# Tuning a nanobody against a FilR1 middle domain-containing protein

The target, a methanogenesis regulatory protein FilR1 middle domain-containing protein from Methanosarcinaceae (possibly just one domain): MKLELLGTLFLSDKRKDLLLLLMEEPRNIDDIKNILNVTSSAIMTQIKILISQGLIIHEDDLYKLSDIGKVVVKKMRPLLNTLEVFSENMDYWENHNISAIPVHLLDRIDDLGHCEFIEPDLDRMYEIPQKIEEKLTRSAHVMEVSSYFNPAYPSTYVELIKKGADVSLIITKPVFERLKKEYSTALKEYLDRDNAKIFVCDCPIRLASSLVTDHFMALSLFYKNGIYHNHAMMSLEKTALKWGEDLFLHYMKNSKEIREIELEKT

The starting nanobody: EVQLQASGGGLVQAGGSLRLSCAASRSIIAIAYVGWYRQAPGKQRELVASIIFDGRTYYPDSVKGRFAISRDNAENTVYLQMNSLKPEDTAVYYCNTLINGAEEFWGQGTQVTVSS

Co-folded model of the target and the binder:
């Protein structure tokens, strides 16, 4: 059913902005005009439309969402936020395997908020991008999921745990076996620390990596053809940090912690 | 696509020194990781040194303090300096790099023989 309500919600920036503003709290006309930076005549036209559609009411010199308006705006806000996440760089999302994200986190993709996309120089495919490294070195809590071998891990994470950061890594069994075979000294040094943990996931990890700290989160996906180009998405939003933590916990529940005594050469 | 050439091997007396070179067919700046590996007859290949783009290095305990890896971007070359060589260091030495996350490229090996 095509409804007049659909056009009311999505065809006017002023109506969208007003509805989102009133979701926070009821407001008088002066507050609305000042916050939205609009004239009385411009906004009163939109107010009349929203009242006629039953989405807002006017009581005691305040405009507020109606009961119907509250339900509708609660659904509208996540949709608008989702569209913002994808539209900021649609080419990225179209070319990468977003189905690698667990369904319950993909359903919350709007939590990423504003995303910055970091493209590597081809010369530096395995370096940690400077922007990420600068933030990582100031982090007190680090959680990472990785499905591929990164030769920077041994030096980077040993340095972090020596500075006192709490670091937890989830890796695949092939990555762990390579670290055990080739980097056993670094792996033992890492596991000697109380602030350092490694988990090996028995389940497939279909994304390249996910990094979340007390300052930021970063996500790296494979291209749809399975190739990895170290093209990362970064977000500083508090909702994105929680989203990244939930992604880590998703893999951790299907993983086994490795302790120093389990290290074995051969 | 990337081709690596390991060189500088040879025969040397115990306690001696030798420097291996790994030259890349492309600018070494395009190679964020270089690892030196060795394989003795009847043994598995093992890592002996690695270097990443910012100069950080790693050595297993078996060679730490004796081997040093370095990079010369102007010469497009990575070096392995091997000091205080022992007969157990006798092996074919290889360099490798990682490209595009998953692809490893290996150079041809160079023989190092340490006599007593």
């Amino acid at each position: 059913m095509k409804l007049e309500l659909l056009g009311t919600l999505f065809l006017s920036d002023k109506r969208k902005d007003l509805l989102l503003l009133l979701m926070e709290e009821p407001r008088n006309i002066d507050d609305i005009k000042n916050i939205l930076n609009v004239t009385s005549s411009a906004i009163m036209t939109q107010i009349k439309i929203l009242i006629s559609q039953g989405l807002i009411i006017h009581e005691d010199d305040l405009y507020k969402l109606s009961d119907i308006g509250k339900v509708v705006v609660k659904k509208m806000r996540p949709l608008l936020n989702t569209l913002e996440v994808f539209s900021e760089n649609m080419d990225y999302w179209e070319n990468h395997n977003i189905s690698a994200i667990p369904v319950h986190l993909l359903d919350r993709i709007d939590d990423l908020g504003h995303c910055e996309f970091i493209e590597p120089d081809l010369d530096r495919m395995y370096e940690i991008p400077q922007k990420i490294e600068e933030k990582l070195t100031r982090s007190a809590h680090v959680m990472e999921v990785s499905s591929y071998f990164n030769p920077a891990y041994p030096s980077t994470y040993v340095e972090l745990i020596k500075k006192g950061a709490d670091v937890s890594l989830i890796i695949t069994k092939p990555v762990f076996e390579r670290l055990k075979k080739e980097y056993s000294t670094a792996l033992k040094e890492y596991l000697d620390r109380d602030n350092a943990k490694i988990f090996v996931c028995d389940c497939p990890i279909r994304l390249a990596s996910s990094l979340v700290t007390d300052h930021f989160m970063a996500l790296s996906l494979f291209y749809k053809n399975g190739i990895y180009h170290n093209h990362a998405m970064m977000s500083l939003e508090k909702t994105a940090l929680k989203w990244g933590e939930d992604l880590f916990l998703h893999y951790m529940k299907n993983s086994k912690e490795i302790r120093e005594i389990e290290l074995e050469k051969t | 696509e990337v081709q690596l050439q390991a060189s500088g091997g040879g025969l040397v007396q115990a306690g001696g020194s030798l420097r291996l070179s790994c030259a890349a067919s492309r600018s070494i700046i395009a190679i964020a990781y270089v690892g030196w590996y060795r394989q003795a007859p009847g043994k598995q290949r093992e890592l002996v040194a690695s270097i990443i783009f910012d100069g950080r290095t790693y050595y297993p305990d078996s060679v730490k303090g004796r081997f040093a890896i370095s990079r010369d971007n102007a010469e497009n070359t990575v070096y392995l300096q091997m000091n205080s060589l022992k007969p157990e260091d006798t092996a074919v030495y290889y360099c490798n790099t990682l490209i595009n996350g998953a692809e490893e490229f290996w150079g041809q090996g160079t023989q190092v023989t340490v006599s007593s």

Numbering runs sequentially along each chain, not by an antibody scheme. The target site combines loop residues, including Y126, F149, P151 and Y183, with helical ones such as E133, A152, R178 and E182. The nanobody meets it with all three CDRs and part of its framework. Every structure here, and every verdict on binding, is computed rather than measured.

## 1. A30R+E104S

This variant is predicted to bind far worse than the start. Binder A30 in CDR1 only grazes target D123, while E104 in CDR3 forms a salt bridge with target R178. Serine cannot keep that charge pairing, a plausible cost, but the variant has no reliable placement and the bulky arginine may share the blame.

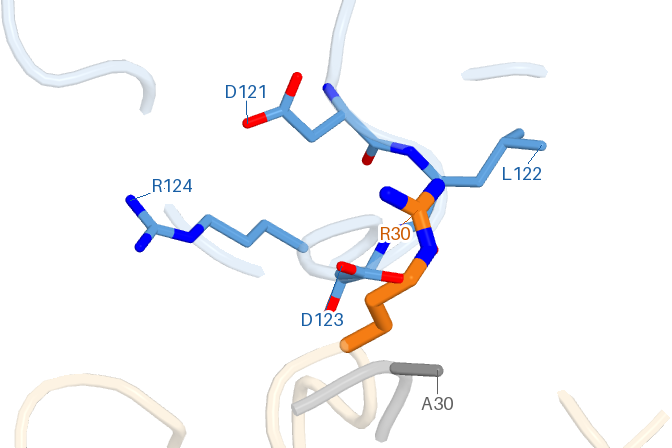
A30R overlaid on the earlier pose, with the old side chain gray, the new one orange, and target D121, L122, D123 and R124 blue. Throughout, dashed lines are the polar contacts of just the one model drawn; the description keeps to bonds found in a majority of the models.

## 2. I29F

Predicted binding is worse with I29F. This CDR1 isoleucine makes only glancing contact with target D123. A rigid ring might disturb the loop, but the variant's position is uncertain and the contacts do not explain the loss.

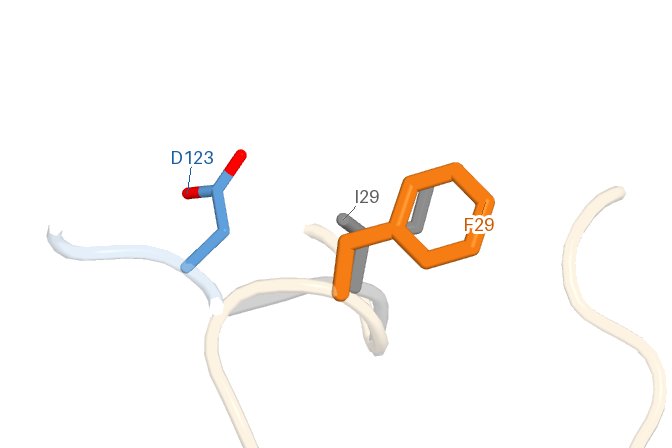
I29F on the earlier pose, beside target D123.

## 3. I52N

With I52N, the nanobody is expected to bind worse. The CDR2 isoleucine rests against target P151 and A152. No dependable complex emerges for asparagine, whose amide is probably a poor match for this small nonpolar patch.

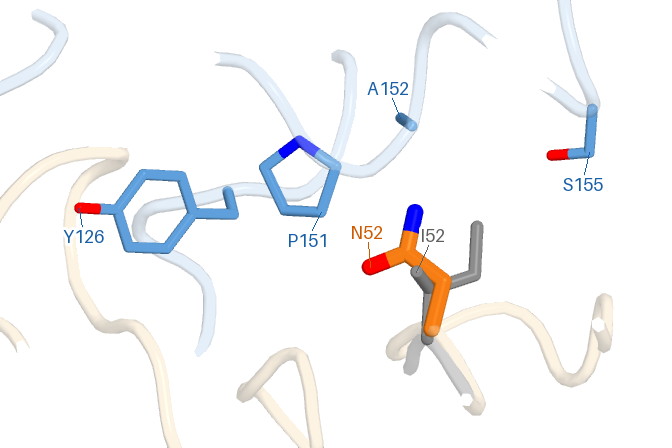
I52N on the earlier pose, with target Y126, P151, A152 and S155.

## 4. D54N+Y58L

These CDR2 replacements are predicted to make binding far worse. Asparagine should relieve the repulsion between binder D54 and target E133. However, binder Y58 lies against target Y183, T185 and A186 and hydrogen-bonds to the T185 backbone. Losing its ring and hydroxyl may outweigh any relief, though the new contacts are unresolved.

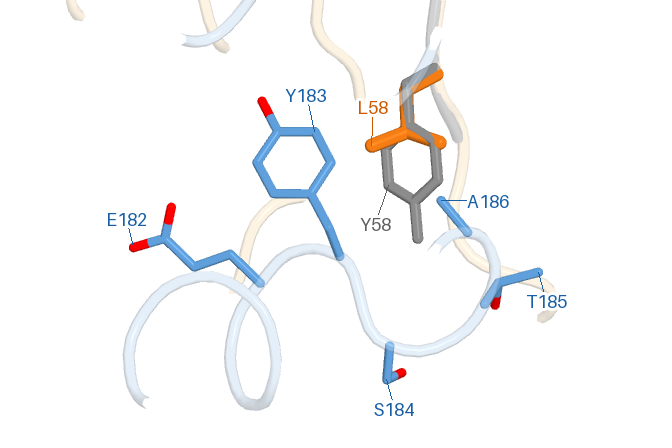
Y58L superimposed on the earlier pose, along target E182 to A186.

## 5. Y33P+G101N

The prediction for this pair is far worse binding, with no trustworthy docking. Binder Y33 in CDR1 covers target P151, and G101 in CDR3 skims target Y126, Y148, F149 and Y228. Introducing proline and removing glycine both restrict the backbone, so either loop could change shape, on top of losing the tyrosine contact.

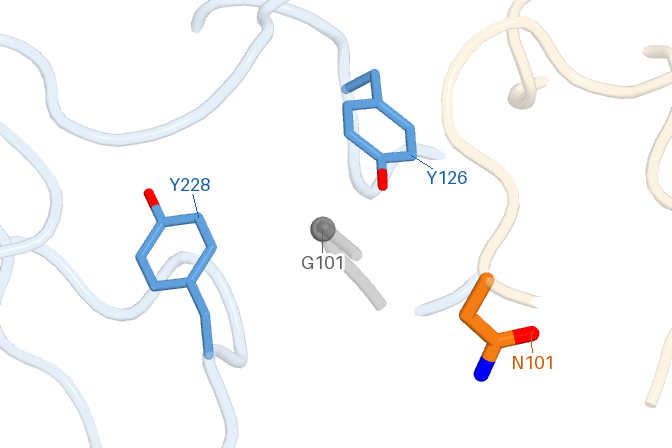
G101N on the earlier pose, near target Y126 and Y228.

## 6. A32G+L98G

The double glycine variant is modelled as binding far worse. Binder A32 in CDR1 touches target Y126, and L98 in CDR3 sits against Y126, F149 and P151. Removing both side chains likely uncovers this hydrophobic patch and loosens the loops, although no clear bound arrangement confirms it.

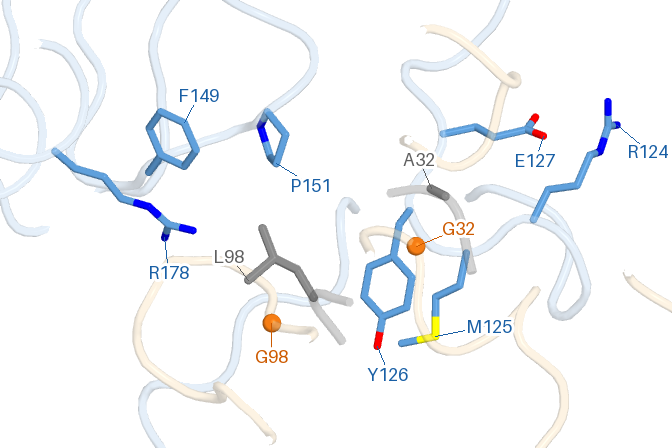
A32G+L98G, with target residues including Y126, F149 and P151.

## 7. F53R+L98W

Binding is computed to be far worse for F53R+L98W, so the start remains the running best. Binder F53 in CDR2 contacts target E127, which might seem a good partner for arginine. Tryptophan, though, may overfill the space L98 occupies. The variant cannot be placed reliably, and either replacement could be responsible.

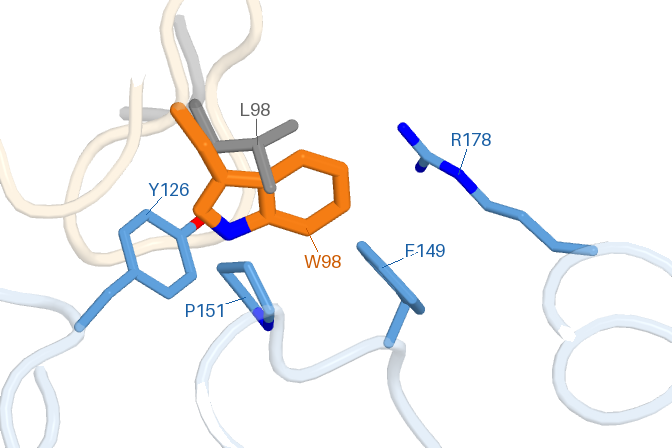
L98W on the earlier pose, among target Y126, F149, P151 and R178.

## 8. I52L

I52L is predicted to bind better and becomes the running best. Leucine keeps the contacts with target P151 and A152, and the gain comes despite binder R56 losing its salt bridge to target E159. Together with I52N, this suggests the patch prefers a nonpolar partner, with leucine's branching perhaps fitting more comfortably.

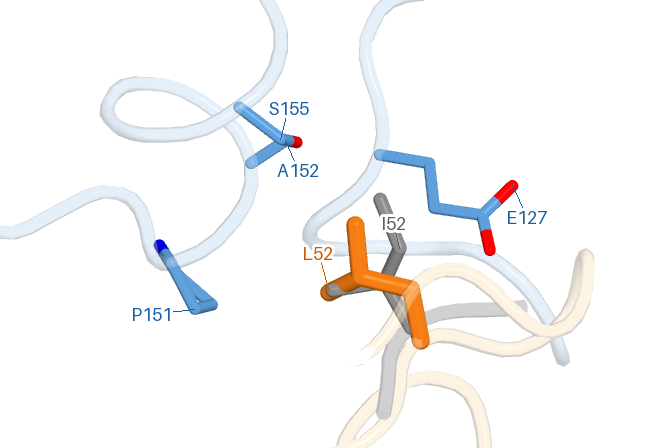
I52L with target E127, P151, A152 and S155.

## 9. N100G+E104D

Adding this CDR3 pair gives better predicted binding, and both replacements carry forward. Binder N100 has a backbone hydrogen bond to target Y126, whereas G100 just brushes Y126 and Y228. D104 keeps the salt bridge to target R178 on a shorter side chain. Elsewhere, binder I29 settles against target D123, and binder Y58 stops resting on target T185. A more relaxed loop might explain the gain, but neither replacement is tested alone.

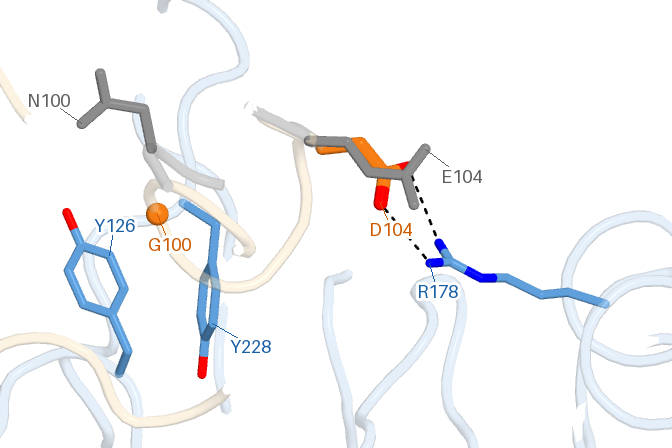
N100G+E104D with target Y126, R178 and Y228.

## 10. R56T+Y58S

Against the new running best, this variant is expected to bind far worse. Binder R56 in CDR2 forms a salt bridge with target E133 and hydrogen-bonds to S155 and T156. Binder Y58 engages target Y183 and the T185 backbone. Threonine and serine are probably too short to reach these partners, and no convincing complex results.

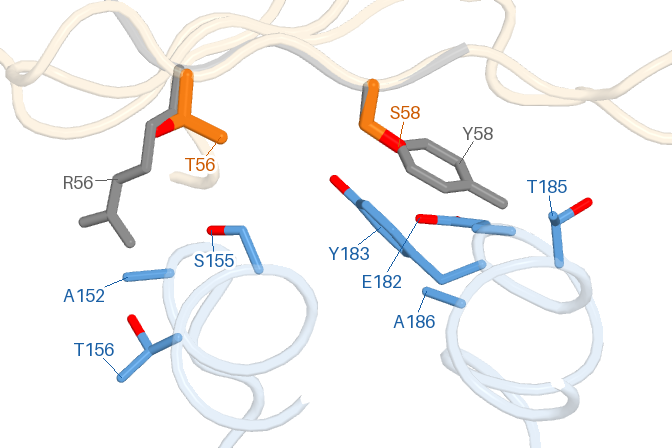
R56T+Y58S on the earlier pose, with target residues including S155, T156, Y183 and T185.

## 11. Y33V+G100Q

Predicted binding becomes far worse with these two, and the binding orientation is unclear. Valine offers target P151 less surface than tyrosine does, while glutamine adds bulk near target Y126 and Y228. Both variants lacking binder Y33 fare badly, but each also replaces a CDR3 glycine, so the cause stays open.

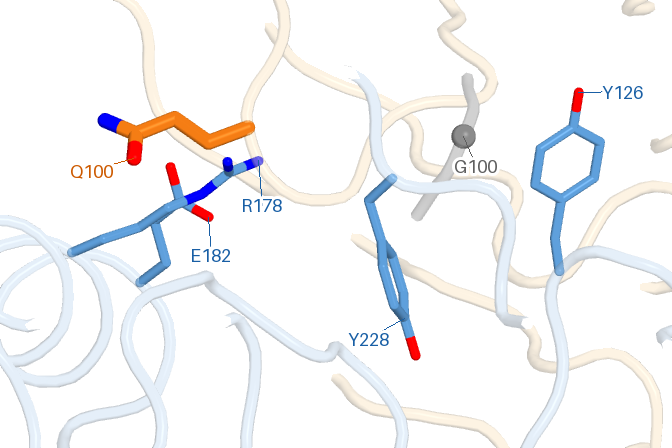
G100Q overlaid on the earlier pose, with target Y126, R178, E182 and Y228.

## 12. S50V+F53Y

This CDR2 pair is computed to bind far worse. Binder S50 hydrogen-bonds to target Y183, which valine's side chain cannot do. Binder F53 now leans on target R124, where an added hydroxyl might fit poorly. Without a reliable structure, both explanations remain tentative.

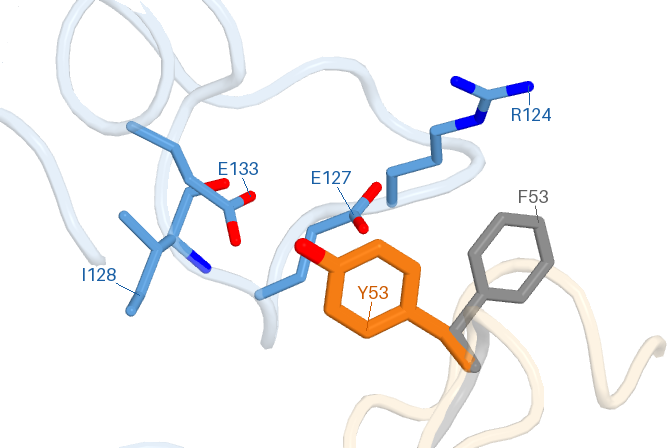
F53Y on the earlier pose, near target R124, E127, I128 and E133.

## 13. A30M+L98I

The nanobody is predicted to bind better with A30M+L98I, and both join the running best. Binder L98 at this stage contacts target F149 and P151, and I98 reaches Y126 as well. Meanwhile, binder positions 29 and 30 lose their packing against target D123, with M30 finding no lasting partner. Fuller coverage of the hydrophobic patch is a plausible reason, though methionine may contribute indirectly.

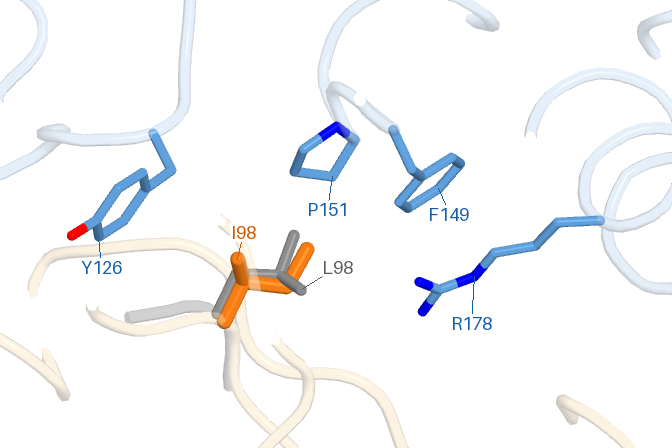
L98I with target Y126, F149, P151 and R178.

## 14. I28G+F53M

Predicted binding stays about the same, so neither replacement is kept. Binder I28 in CDR1 has only faint contact with target L122 and D123, which glycine gives up. M53, like F53, lies against target D123 and R124 and makes a backbone hydrogen bond to E127, suggesting that these contacts need no ring.

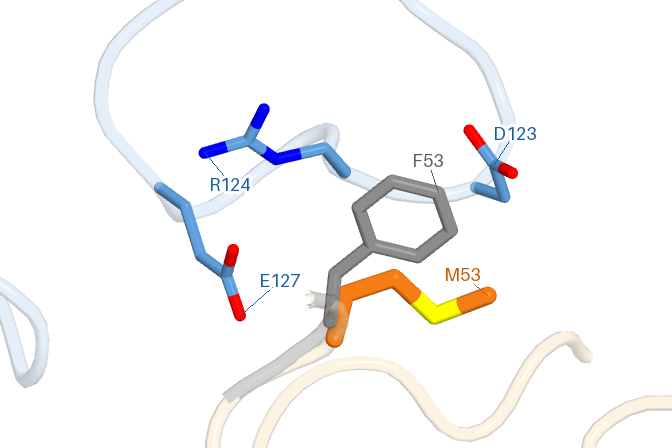
F53M with target D123, R124 and E127.

## What this target wants

The overall best carries A30M+I52L+L98I+N100G+E104D and is predicted to bind far better than the start, with moderate confidence in its modelled interface.

Its sequence: EVQLQASGGGLVQAGGSLRLSCAASRSIIMIAYVGWYRQAPGKQRELVASILFDGRTYYPDSVKGRFAISRDNAENTVYLQMNSLKPEDTAVYYCNTIIGGAEDFWGQGTQVTVSS

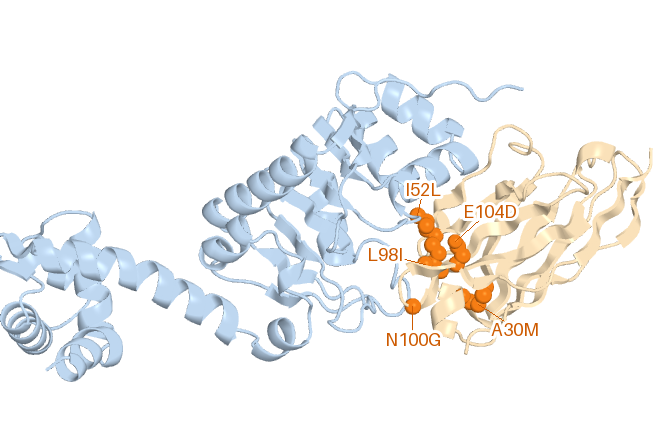
The whole final complex, with the target pale blue, the binder pale orange and the side chains that differ from the start as orange spheres.

The predictions favor medium-sized aliphatic side chains on the target's hydrophobic patch: leucine at binder position 52 against P151 and A152, and isoleucine at 98 against Y126, F149 and P151. Binder Y33 and Y58 add aromatic contacts with target P151 and Y183, respectively.

Around that core, the favored designs keep their polar partners. Binder R56 pairs with target E133, an acid at 104 with target R178, and the small S50 hydroxyl with target Y183. Framework Y37 and L47 contact target E182, but are never varied. Binder position 53 appears to accept methionine as well as phenylalanine.

The predictions argue against asparagine at 52 and phenylalanine at 29. With less certainty, since these replacements come in pairs, they also discourage glycine or tryptophan at 98, removing Y33, Y58 or the polar partners, and enlarging the glycines at 100 and 101.